# Reading the interface between a minibinder and an OsmC family peroxiredoxin

The starting design is a helical minibinder of 64 residues that sits against an OsmC family peroxiredoxin from Bacteroidota. Every structure and effect on binding described here comes from computation, not experiment.

Target sequence: MQSQEFSTRDLKSIKNSSVVHKRHLVLHEKYQKNPATAWITDSAEVNGINLQDPFRTKVSINNEMKVPFRIGVHKAVGGDHDFPNPGDLLCASLASCFESTVRMISNKLGIELFETKVRATAQVDVRGTLMIDKSVPVGFQSMHIDVLIIAKNTNEKLLHKLIEGAKRSCIVYQTIKKGIPITLNADVKIKN

Starting design: MKKFTKKEKRLIAAQIVAIDVMMTGDIDEAVKEYMEEIAKEGMFDEFGGMTDEELKKLVEFLLQ

Predicted starting complex, target first:
Amino acid sequence: MQSQEFSTRDLKSIKNSSVVHKRHLVLHEKYQKNPATAWITDSAEVNGINLQDPFRTKVSINNEMKVPFRIGVHKAVGGDHDFPNPGDLLCASLASCFESTVRMISNKLGIELFETKVRATAQVDVRGTLMIDKSVPVGFQSMHIDVLIIAKNTNEKLLHKLIEGAKRSCIVYQTIKKGIPITLNADVKIKN
Amino acid sequence: MKKFTKKEKRLIAAQIVAIDVMMTGDIDEAVKEYMEEIAKEGMFDEFGGMTDEELKKLVEFLLQ
Repeated sequence: MQSQEFSTRDLKSIKNSSVVHKRHLVLHEKYQKNPATAWITDSAEVNGINLQDPFRTKVSINNEMKVPFRIGVHKAVGGDHDFPNPGDLLCASLASCFESTVRMISNKLGIELFETKVRATAQVDVRGTLMIDKSVPVGFQSMHIDVLIIAKNTNEKLLHKLIEGAKRSCIVYQTIKKGIPITLNADVKIKN
Repeated sequence: MKKFTKKEKRLIAAQIVAIDVMMTGDIDEAVKEYMEEIAKEGMFDEFGGMTDEELKKLVEFLLQ
């Protein structure tokens, strides 16, 4: 008596239970028919308040959601260290994007995750931004991601492949790794 | 090392190859490379006795 052969019927249960598959199927069809609809714009805005205190501010992330949160400055550059600083936001963006990407791929492919943890860190020498030593770069000199994945009914080869897939499709990871153009428009006026 | 059933081995193989296809867009090359790796390492039981065509079919279905 032969053992039952694994087939596409067995995979149907995985696809039917995947919320990522269901949602991405609709989007995939939409973007194939009209690629222009796949362009999106993410945004954040700061309007200055209490202009004599440069060590704290508020940022509005995504105008549609109106989700403001407070931003501080690291004490190493003279701030009060009372709220996350802009560098912390970059690390948070990387960690959250990477962790979300791991979970989306896993859901789509039926990889059963038990635990995920992603920590992002960045290294900077503040002598650059403080203009103490002009040979010191102003920006982050390195970033690092620590990833913990615990999963069921799988092997390490698949989990390492999952991490590689997440690196390839994580928007923030790819943006930081490659670097991208920045343009600036200034509107300057004098108050009388 | 955990012992996997034949069904689990086939699922894991399809998942590995599917991720490679998501990264490269080349399903025929991804299947070929996986099957060559298994043959080179003498691990024919690791994919549950699938042919290249059977593996490709599972991967195509998984990525649809």

The binder's helix 1 makes most of the contacts. Its I12, I16 and I19 line a hydrophobic patch that includes target L109, L158 and L162, while its D20 forms a salt bridge with target K161. On helix 4, binder L58, F61 and L62 gather around target L11. The binder's N-terminal loop lies beside target N153, T154 and N155.

## The N-terminal loop and helix 4

Is it true that the F4L variant and the starting design are predicted to bind about equally?

No, the variant is predicted to bind better. In the binder's N-terminal loop, phenylalanine rests against target N153, T154 and N155. Leucine keeps the first two, while binder I12 picks up target N155 and binder Q64 gains a backbone hydrogen bond to target K15. The smaller side chain may let the binder settle more closely. The F4L variant becomes the working design.

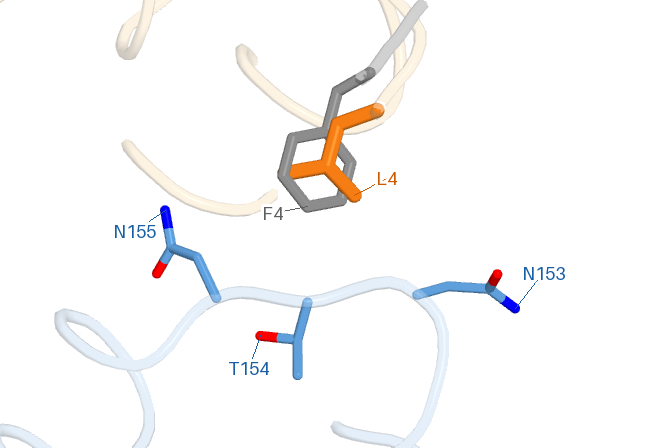
F4L beside target N153, T154 and N155, with the old side chain gray, the new one orange and target residues blue. Dashes in these pictures mark polar contacts in a single prediction; the discussion ignores those that don't recur across predictions.

Would you keep F61V or drop it?

Either would do, since predicted binding hardly shifts. On helix 4, valine retains contact with target T8 and L11 and the backbone hydrogen bond to target K15, but loses the ring's packing against K12 and K15. That extra reach seems dispensable. The working design stays as it is.

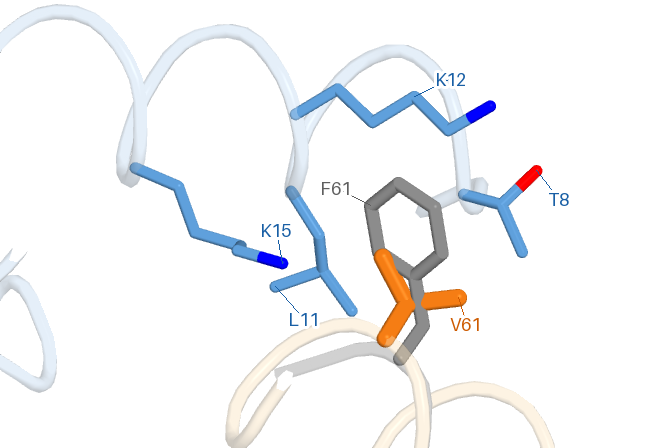
F61V beside target T8, L11, K12 and K15.

## The contact faces of helices 1 and 4

Does L4F+I19L+T24S+F61E undermine the working design's predicted binding?

Yes, severely. Binder I19 touches target I105, L109, K161 and L162, whereas leucine misses I105, and neighboring binder A18 loses target L109. S24 gives up a faint contact with target R168, and L4F reverses the earlier gain. E61 adds a salt bridge to target K15, which does not rescue the set. A poorer fit in the hydrophobic patch is plausible, but no single mutation can be blamed, and all are dropped.

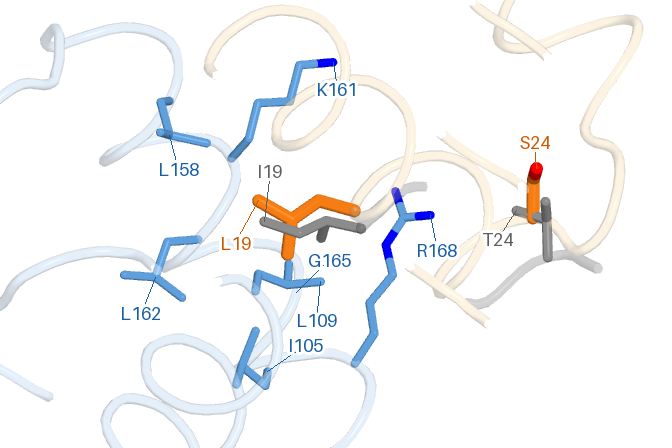
I19L and T24S among target residues including I105, L109, K161, L162 and R168.

Would K2R+F44A+F61V+L62A change how the binder is predicted to bind?

Yes, it is predicted to bind more strongly. Binder R2 keeps lysine's hydrogen bond to target N153, and position 44 on helix 3 has no stable target contact before or after. V61 rests on target T8, L11 and K12 but leaves K15. A62 trades leucine's packing against target L11 and L109 for a backbone hydrogen bond to K15. Binder Q64 gains a backbone hydrogen bond to target H21, while binder K7 loses its salt bridge to target D10.

Smaller side chains may help the end of helix 4 seat itself, although F61V alone makes little difference and the other mutations are not isolated. All four enter the working design.

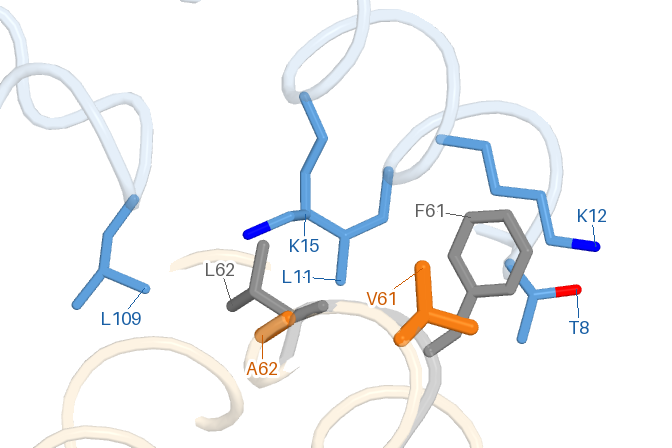
F61V and L62A beside target T8, L11, K12, K15 and L109.

Does Q15I+E37D+V61W reduce the binder's predicted hold on the target?

Yes, the predicted hold is greatly reduced. The variant cannot be placed reliably on the target, so only the old contacts offer clues. Binder Q15 hydrogen-bonds to the backbone of target L109 and G110, which an isoleucine side chain cannot do. Aspartate shortens a helix 2 residue that only grazes target K157, and tryptophan may crowd valine's place beside target T8, L11 and K12. None is kept.

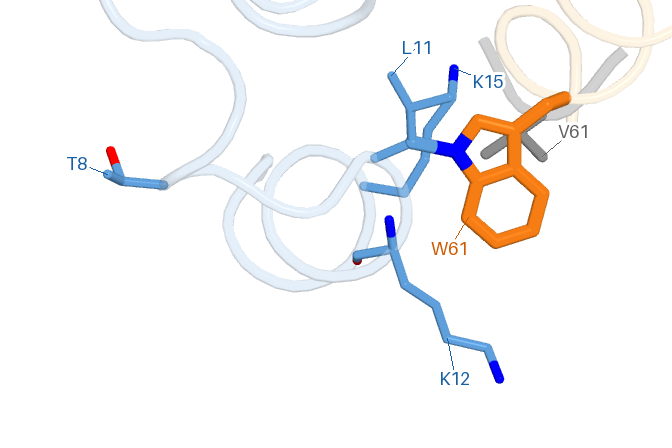
V61W with target T8, L11, K12 and K15.

True or false: are A18V+M22H+L58I+A62S and the working design expected to bind about equally?

False; the variant is expected to bind far worse. Binder L58 spans target F6, S7, T8 and L11, but isoleucine makes no lasting contact there. Binder A18 and M22 both lean on target L109; V18 only brushes it and H22 loses it. S62 keeps the backbone bond to target K15 and adds contact with target L11. Lost packing on both helices probably outweighs that addition, and the set is discarded.

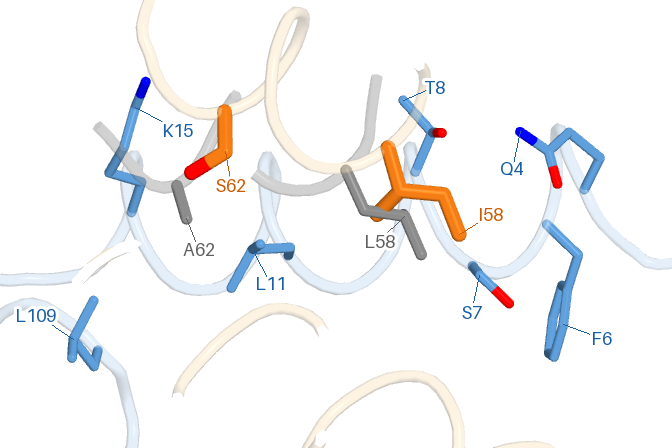
L58I and A62S near target residues including F6, S7, T8, L11 and K15.

Should L4M+R10I+I16M+A18V be kept or dropped?

Drop it, because predicted binding suffers badly. Binder M4 holds target T154 but loses N153, and I10 lacks arginine's contact with target F6. M16 and V18 keep their predecessors' partners. Elsewhere, binder L11 also leaves target F6 and binder Q15 loses its bond to target G110, though binder K7 regains its salt bridge to target D10. The losses around F6 and G110 may matter, but this trial cannot separate the causes.

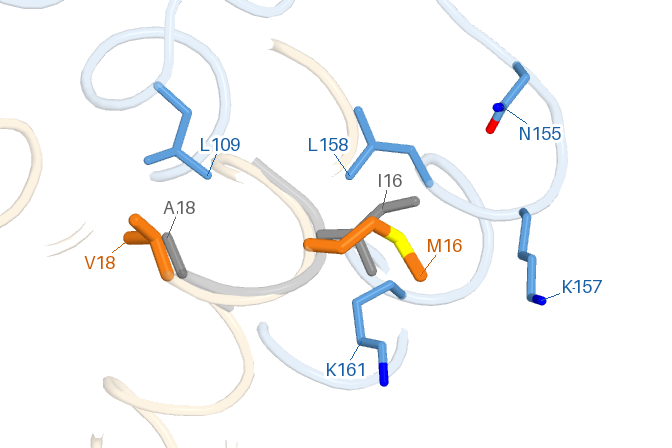
I16M and A18V beside target L109, N155, K157, L158 and K161.

## The rim of the hydrophobic patch and the outer surface

Does I12T undercut what the working design is predicted to do well?

No, the variant keeps pace. On helix 1, isoleucine touches target T154, N155 and L158. The smaller, more polar threonine retains only L158, while binder E8 gains contact with target N153, perhaps compensating. The working design retains I12.

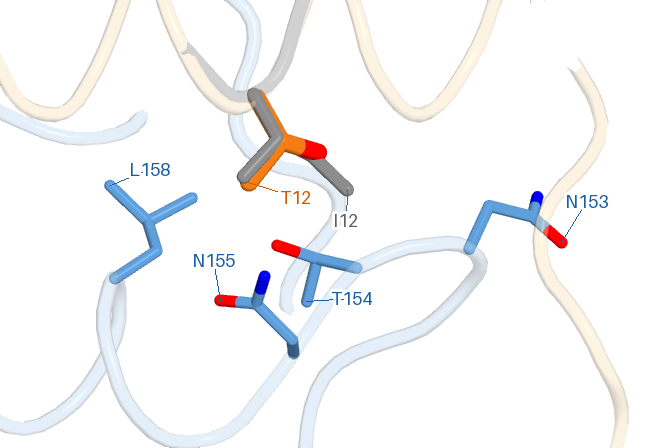
I12T beside target N153, T154, N155 and L158.

Would F47Y leave predicted binding any different?

Essentially no. Neither ring at this helix 3 position makes lasting contact with the target, so the added hydroxyl presumably finds no partner there. The working design is unchanged.

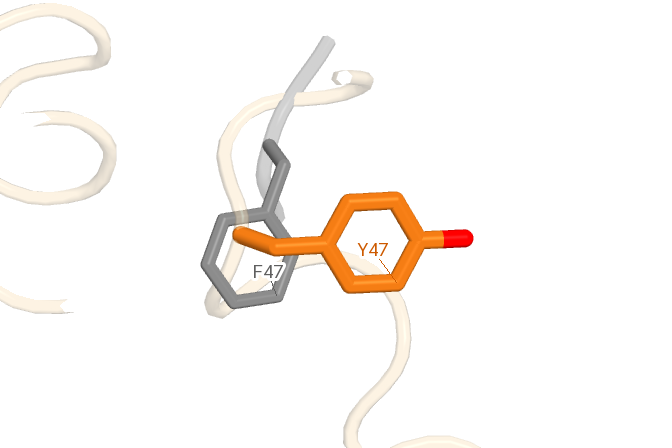
F47Y, with the old binder laid onto the new pose and no target residue near enough to draw.

Might M1Q loosen the binder's modelled hold?

No, the modelled hold is about the same. The binder's first residue has no settled target contact as either methionine or the more polar glutamine, which fits the result. This variant is not adopted.

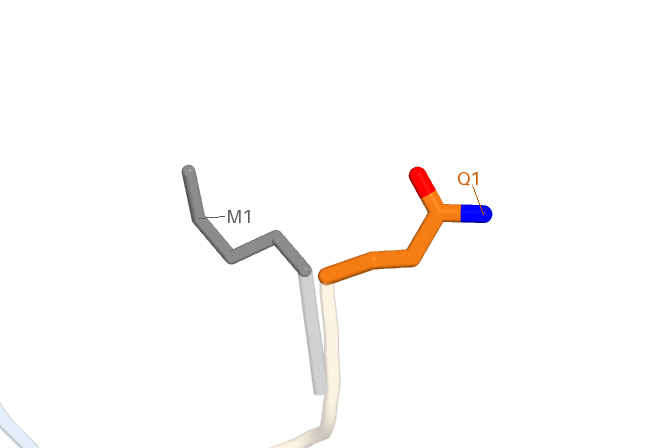
M1Q, with no target residue close enough to draw.

## Charged side chains and the flanks of the interface

Is it fair to say that the D20E variant and the working design have about equal predicted affinity?

Yes, about equal. On helix 1, the longer glutamate preserves the salt bridge to target K161 but loses aspartate's packing against it. Binder E41 gains a salt bridge to target K157, and binder Q64 loses its bond to target H21. Either acid seems to suit this lysine-rich surface, and D20 stays.

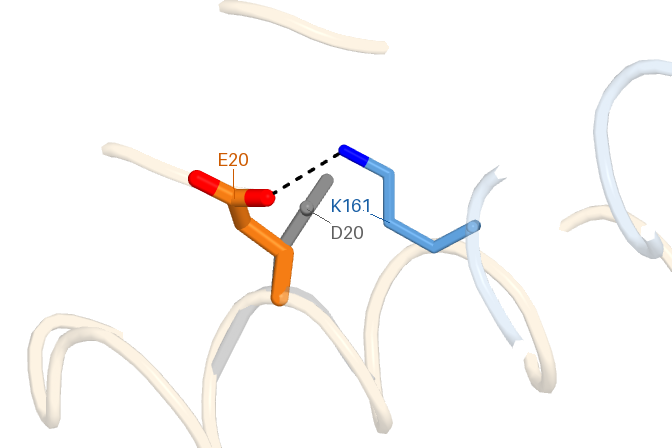
D20E beside target K161.

Would you carry L4Y+K6Y+K7H+A62L forward or leave it behind?

Leave it behind; predicted binding falls sharply. Binder Y4 hydrogen-bonds to the backbone of target T154 but loses N153. Y6 grazes target S3 from a previously unengaged position, and H7 keeps target F6 but loses E5. L62 recovers packing with target L11 and L109, while the backbone bond to target K15 passes to binder V61. Binder R10, L11 and L58 all lose target F6, a plausible cause that cannot be pinned on one mutation.

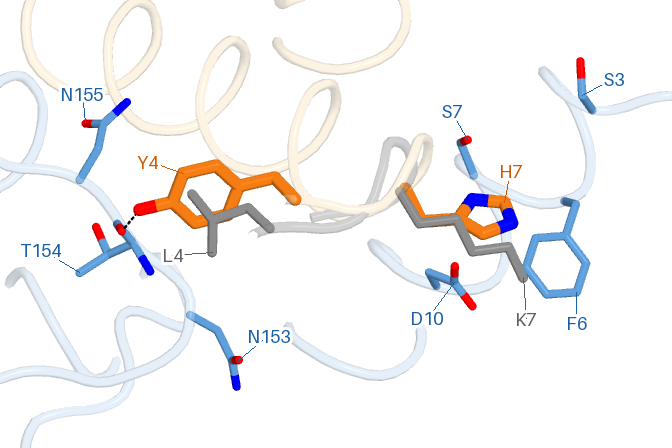
K7H and L4Y among target residues including S3, F6, N153 and T154.

Does M1Q+A39R+F47Y undermine the working design's computed binding?

No, it builds on it, and computed binding improves. None of these binder positions has a stable target contact before or after, so contacts do not explain the gain. M1Q and F47Y are each neutral alone, which suggests a role for A39R on helix 2 or for the combination. All three join the working design.

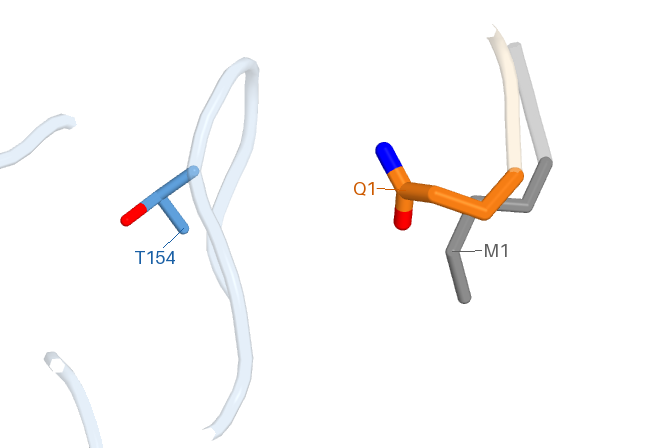
M1Q near target T154.

In this new working design, would I12T make any difference to predicted binding?

Essentially none. Binder I12 contacts target T154 and L158, and threonine again keeps only L158, while binder Q15 gains contact with target I111. The reach to T154 appears optional. The mutation is not carried forward.

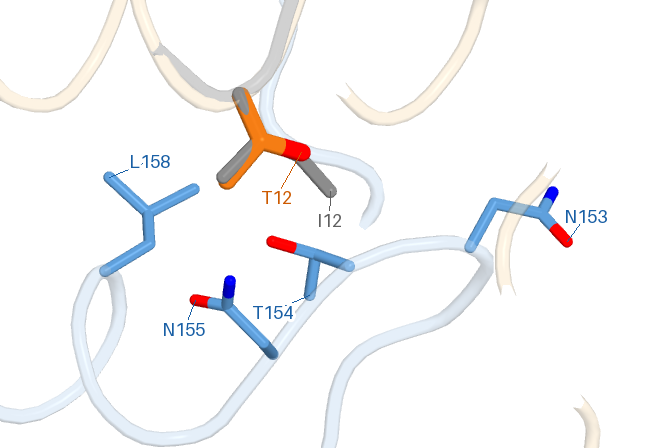
I12T with target N153, T154, N155 and L158.

Does K57A weaken the binder's expected grip?

No, the expected grip is much the same. Lysine and alanine at this helix 4 position both merely skim target T8, so the long, charged side chain seems to add little. K57 remains.

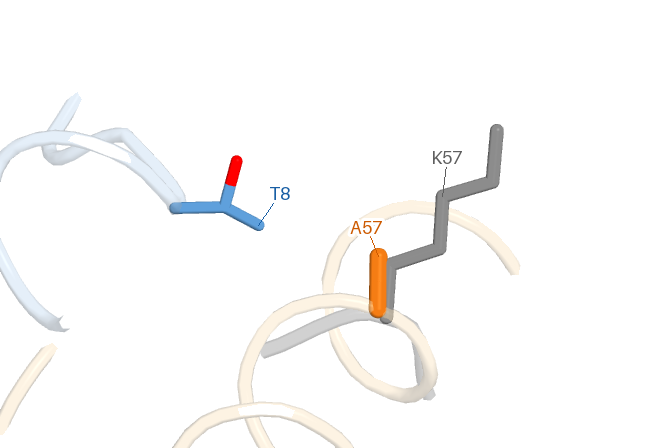
K57A beside target T8.

## What this target wants from a binder

The best design overall carries M1Q+K2R+F4L+A39R+F44A+F47Y+F61V+L62A. It is predicted to bind far better than the starting design, with a confidently modelled interface.

Final design: QRKLTKKEKRLIAAQIVAIDVMMTGDIDEAVKEYMEEIRKEGMADEYGGMTDEELKKLVEVALQ

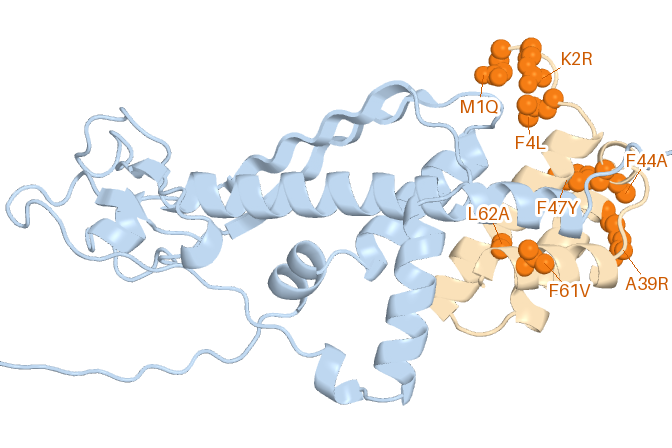
The whole final complex, with the target pale blue, the binder pale orange and side chains that differ from the start as orange spheres.

The predictions favor a helix 1 that lays aliphatic I16 and I19 on the patch around target L109, L158 and L162, with Q15 bonding to the target backbone and either acid at position 20 facing target K161. Binder M23, never varied, extends the contact to target R168. The favored designs also surround target F6 with binder K7, R10, L11 and L58.

Leucine is preferred to phenylalanine at binder position 4, the only gain traced to a single mutation. Small residues at 61 and 62 are compatible with strong predicted binding, while positions 1, 12, 47 and 57 tolerate the substitutions tried.

The predictions disfavor combinations that strip contacts from target F6 or L109 or remove binder Q15's hydrogen bonds. Even swaps between leucine and isoleucine at binder positions 19 and 58 deserve caution, though each of these warnings rests on trials with several mutations at once.